The target is an Agenet domain-containing protein from cotton (Gossypium), possibly just one domain of it.

Target sequence: MMESETDNAEASKAGTGNILEESDQKTKEKEEEFSEGAHVEVTNIDGDGSNPAWFAATIVKPVGNNRYLIRFETLRTEDDTGFLEKEMDSLHIRPPPPHIPVPHQFKMFDNVDALYKGGWWKGIITRVLPRGSRYKVHFDNNGKVMEFKHSDLRLHLDWIDRKWTKPSPGVHL

Starting minibinder: QESEKEKRLKKLKRILIIFYEDYEEFKKNLEDDDGHDDDDDEYLDFEYQIKDIYNLAYFSKNPEFRELFDELFDSQ

Every structure and outcome here comes from prediction, and none is a laboratory measurement.

## Trial 1: K11H+D45E

We begin with K11H+D45E, which is predicted to be harmless, leaving the design about where it was. On the binder's first helix, H11 still rests against the target's I124 and D140 but gives up lysine's salt bridge to D140. On the second helix, the longer E45 keeps the target's P130 and also reaches V128. Either the salt bridge matters little or the changes offset each other. The starting design remains the best design so far.

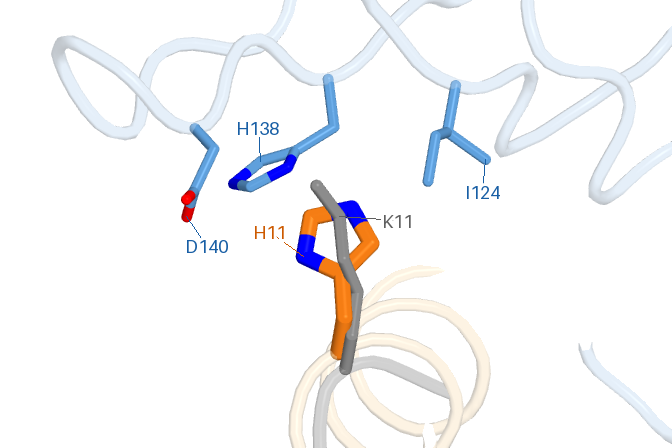
K11H beside the target's I124, H138 and D140, with the old side chain gray, the new one orange and target residues blue. Each close-up shows one of several predicted models, with close polar atoms joined by dashes; the text counts only contacts that most of the models share.

## Trial 2: K5I+Q49A

With K5I+Q49A, we get what is expected to be a much weaker binder. The model cannot place it reliably, so we have only the old contacts to go on. The binder's K5 lies against the target's L173, while Q49 touches V128 and hydrogen bonds to its backbone. Alanine cannot make that bond, which is a plausible cost, though K5I may share the blame.

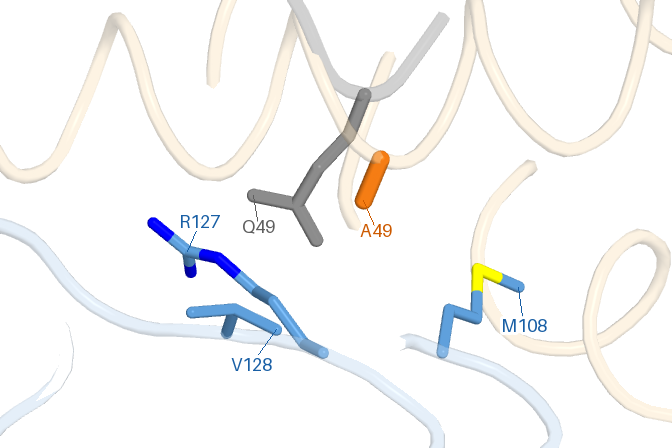
Q49A near the target's M108, R127 and V128, with the variant overlaid on the earlier design's pose.

## Trial 3: R14Q+F65Y

R14Q+F65Y is predicted to be harmful. Position 14 of the binder only grazes the target with either side chain. The clearer change is on the third helix, where F65 packs against the target's F109, whereas tyrosine leaves it and merely brushes L173. The added hydroxyl may sit poorly in this nonpolar spot.

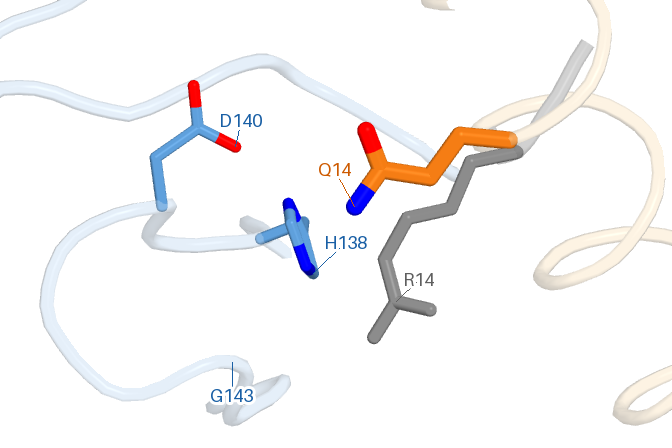
R14Q with the target's H138, D140 and G143.

## Trial 4: K5I+F65S

Next comes K5I+F65S, and the result is expected to be a far weaker binder. I5 finds no lasting partner, and small, polar serine cannot replace the ring that meets the target's F109. The binder's L12 also slips off the target's G170, although L56 picks up H172. Lost hydrophobic packing is a likely contributor, but K5I has not been tested alone.

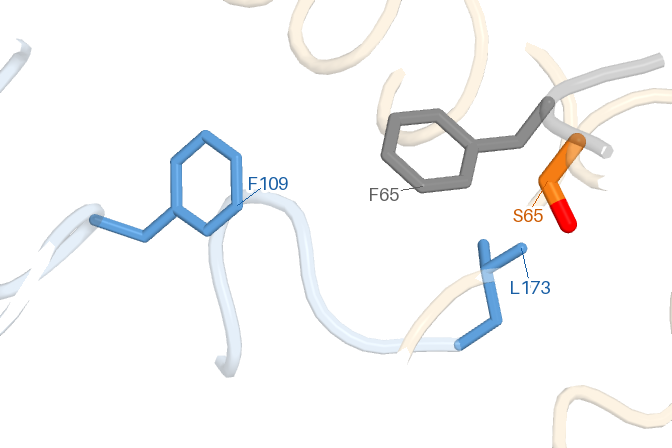
F65S alongside the target's F109 and L173.

## Trial 5: K11Y+F65L

The pair K11Y+F65L is predicted to be harmful. Y11 trades the salt bridge with the target's D140 for packing and a hydrogen bond with H138. L65 stays hydrophobic, but it meets the target's V171 instead of F109. This suggests that position 65 needs phenylalanine's shape as well as its nonpolar character.

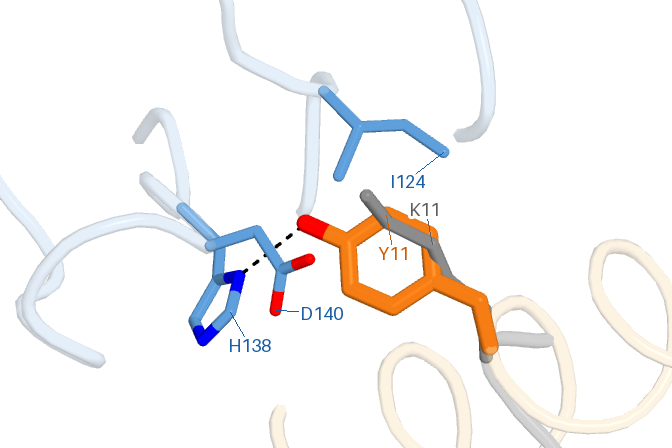
K11Y next to the target's I124, H138 and D140.

## Trial 6: Q49W+L56I

Q49W+L56I changes the second helix and is expected to give a much weaker binder. No dependable binding arrangement emerges. Tryptophan puts a bulky ring where glutamine's slim amide bonds to the backbone of the target's V128. Isoleucine branches closer to the main chain than leucine and may disturb the packing of L56 on the target's F109. Either could be responsible.

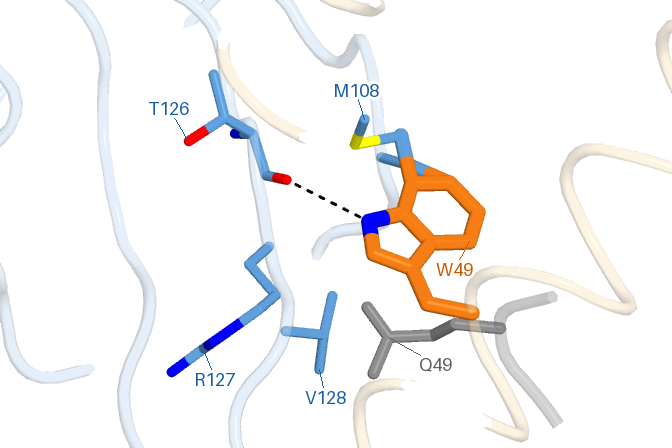
Q49W among the target's M108, T126, R127 and V128.

## Trial 7: I18M+D22N

For I18M+D22N, the prediction is that the mutations are very harmful. The binder's position becomes uncertain, so again we reason from the old contacts. I18 sits on a patch of target strand formed by T126, H138 and V145. One helical turn along, D22 forms salt bridges with the target's R127 and K136. Asparagine has a similar shape but no charge, and flexible methionine may fit the patch less snugly.

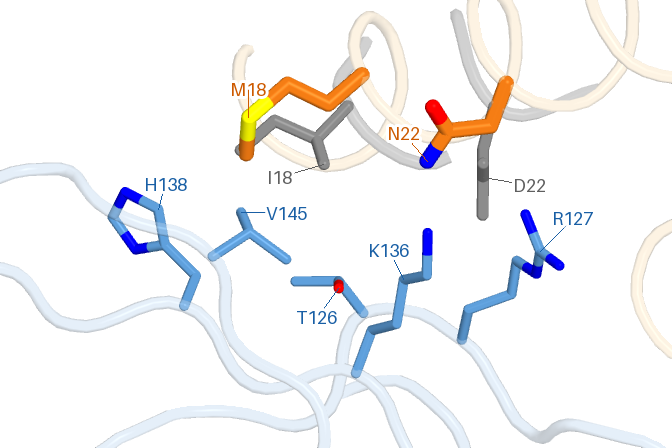
I18M and D22N with the target's T126, R127, K136, H138 and V145.

## Trial 8: Q49R+I53L

A design carrying Q49R+I53L is expected to be a weaker binder. L53 keeps isoleucine's contacts with the target's M108 and F109. R49, however, loses the backbone hydrogen bond and only skims V128, and it brings positive charge near the target's R127. That makes position 49 the likelier cause.

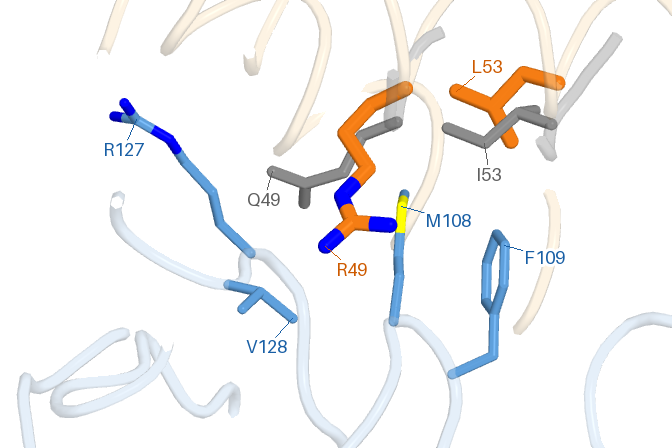
I53L and Q49R facing the target's M108, F109, R127 and V128.

## Trial 9: R8M+I18F

R8M+I18F, both on the first helix, is predicted to be strongly harmful. Methionine keeps arginine's contact with the target's G170 but loses L173 and the hydrogen bond to S168. F18 still touches the target's H138 and V145, but no longer T126. Position 8 may need a polar tip for this loop, and position 18 may not suit a large, flat ring.

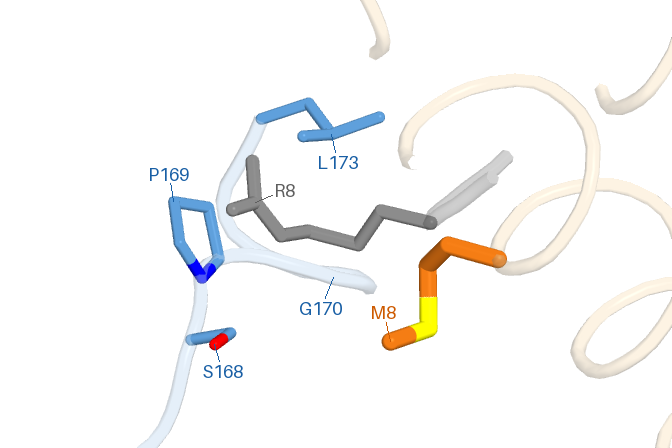
R8M by the target's S168, P169, G170 and L173.

## Trial 10: D22N+F46L

Now we take D22N+F46L, expected to make a far weaker binder. The model settles on no trustworthy complex. Both original side chains engage the target's R127, D22 through its charge and F46 through its ring, and these mutations remove both features. D22N has now accompanied a large drop with different partners, which points toward the charge without isolating it.

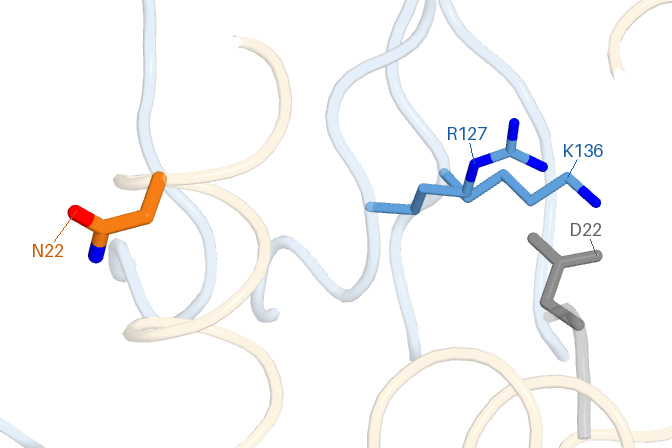
D22N near the target's R127 and K136, with the variant superimposed on the earlier design's pose.

## Trial 11: I15L+S60E

I15L+S60E is predicted to be harmful. L15 keeps the target's F109 and I124 but leaves T126 and H138, and the binder's nearby L12 comes off F109. E60 just brushes the target's V171, where serine has no consistent contact. Leucine's bulk may nudge the first helix out of place, or the new charge may be unwelcome.

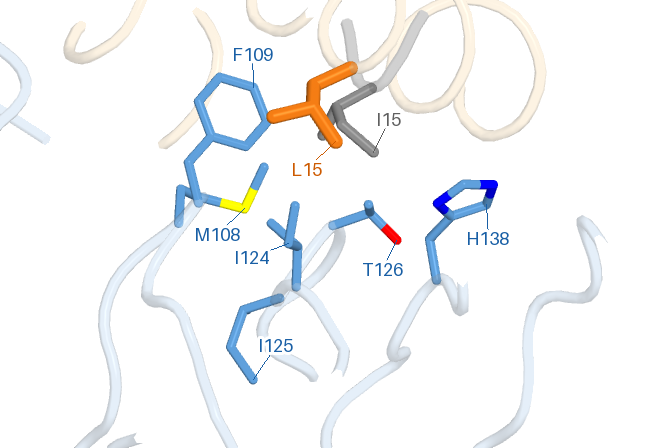
I15L amid the target's M108, F109, I124, I125, T126 and H138.

## Trial 12: I18D+F46A

Here the mutations are I18D+F46A, and we expect a much weaker binder. No reliable placement is found. Aspartate puts a charge where isoleucine covers the target's T126, H138 and V145, and burying an unpaired charge is generally costly. Alanine removes the ring that lies against the target's R127. Both losses could matter.

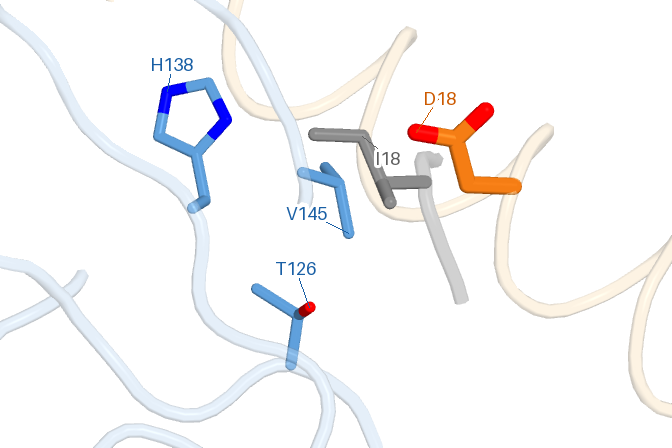
I18D with the target's T126, H138 and V145.

## Trial 13: F19M+F65Y

The combination F19M+F65Y is predicted to be harmful. On the first helix, M19 keeps the target's M108 but exchanges R127 for F109, while Y65 makes no stable contact at all. Since F65Y also appears in an earlier setback, we cannot tell how much the methionine costs. The starting design is still the best design so far.

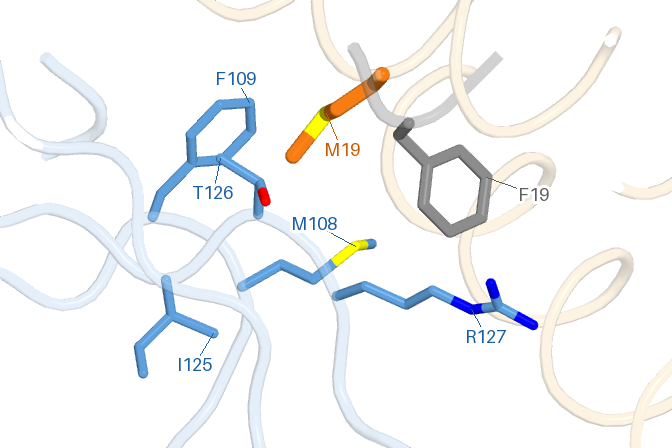
F19M beside the target's M108, F109, I125, T126 and R127.

## Trial 14: K5E+I15A

With K5E+I15A, the design is expected to be a stronger binder. E5 gives up lysine's contact with the target's L173, which the binder's L56 now reaches. A15 keeps the target's F109 and I124 while losing T126 and H138. Leucine loses those same partners, so that loss alone probably does not explain trial 11.

The contacts do not readily account for this gain. Alanine favors helices and may let this one seat more comfortably, and glutamate often stabilizes the start of a helix. We carry both mutations forward in the new best design so far.

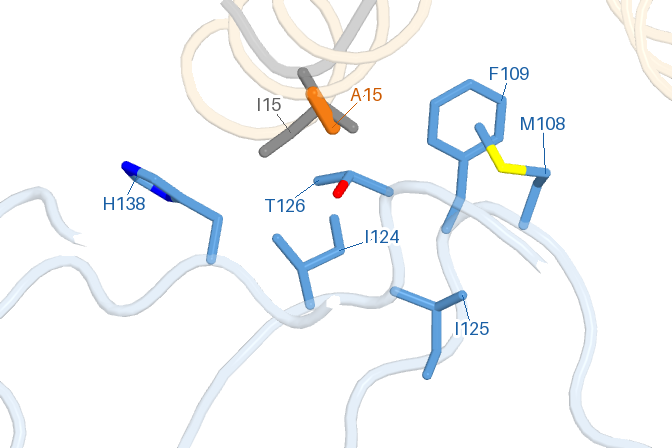
I15A among the target's M108, F109, I124, I125, T126 and H138.

## Trial 15: R8Q+E67A

Adding R8Q+E67A is predicted to be helpful. In the best design so far, R8 simply rests on the target's S168. Q8 lies along S168, P169 and G170 and hydrogen bonds to N111, so a shorter polar side chain seems to suit this site. The binder's E5 now touches the target's G170 and hydrogen bonds to H172, and its N62 meets V171.

Position 67 has no steady partner before or after. That makes R8Q the likelier source, though an indirect effect of E67A remains possible. We keep both mutations.

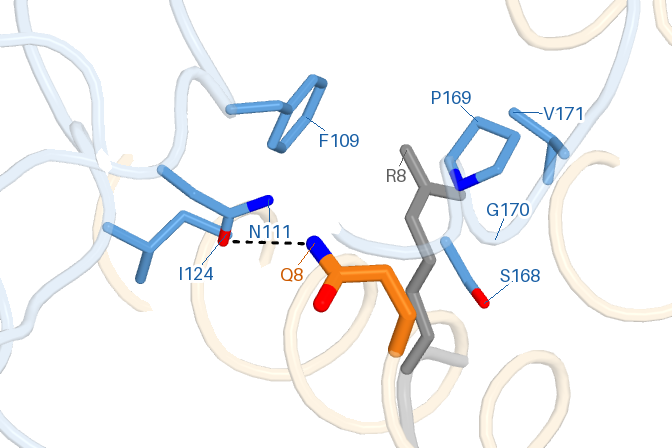
R8Q with the target's F109, N111, I124, S168, P169, G170 and V171.

## Trial 16: L9I+R14L

L9I+R14L is expected to yield a weaker binder than the best design so far. L14 touches the target's H138 just as arginine does. I9 loses leucine's faint contact with the target's G170 and V171, and the binder's E5 lets go of G170 and H172, including its hydrogen bond. Isoleucine may shift the start of the helix, though R14L could also contribute. We keep neither.

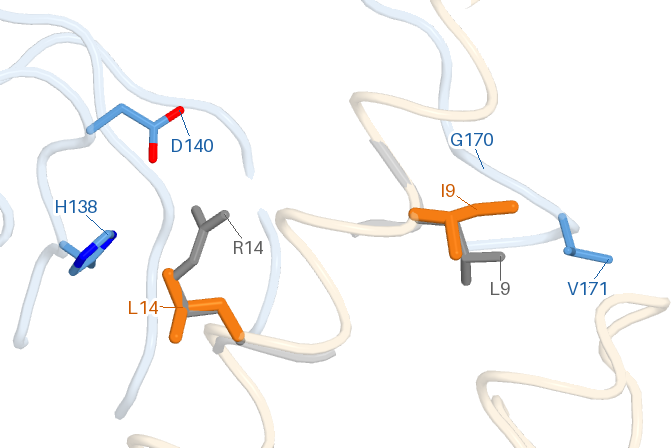
R14L and L9I near the target's H138, D140, G170 and V171.

## The resulting design

The best design overall comes from trial 15 and carries K5E+R8Q+I15A+E67A. It is expected to be a stronger binder than the start, and its interface is predicted with confidence.

Final sequence: QESEEEKQLKKLKRALIIFYEDYEEFKKNLEDDDGHDDDDDEYLDFEYQIKDIYNLAYFSKNPEFRALFDELFDSQ

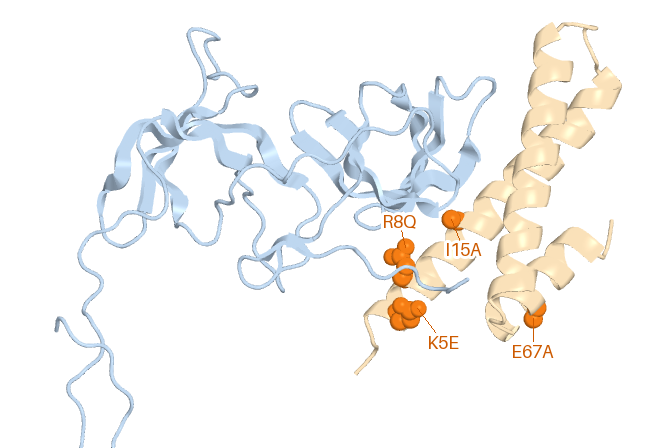
The whole final complex, with the target pale blue, the binder pale orange and the side chains that differ from the start as orange spheres.

So what does this target want? Because the mutations come in pairs, each preference is an inference. The predictions favor a hydrophobic cluster around the target's M108, F109 and V171, supplied by the binder's L12, L16, F19, I53, L56 and F65. They favor a small side chain at position 15, and a branched hydrophobic one at 18 to cover the target's T126, H138 and V145.

Around that core, they favor specific polar partners. The binder's D22 pairs with the target's R127 and K136, while E42 adds a salt bridge to R127 and F46 lays its ring against it. Q49 bonds to the backbone of the target's V128. At the start of the first helix, Q8 and E5 bond to the target's N111 and H172.

The predictions argue against neutralizing the binder's D22, replacing I18, Q49 or F65, removing the ring at 46, or placing isoleucine at 5 or methionine at 8. They also give no reason to add bulk just to gain contacts, since the favored design has smaller side chains at both 8 and 15.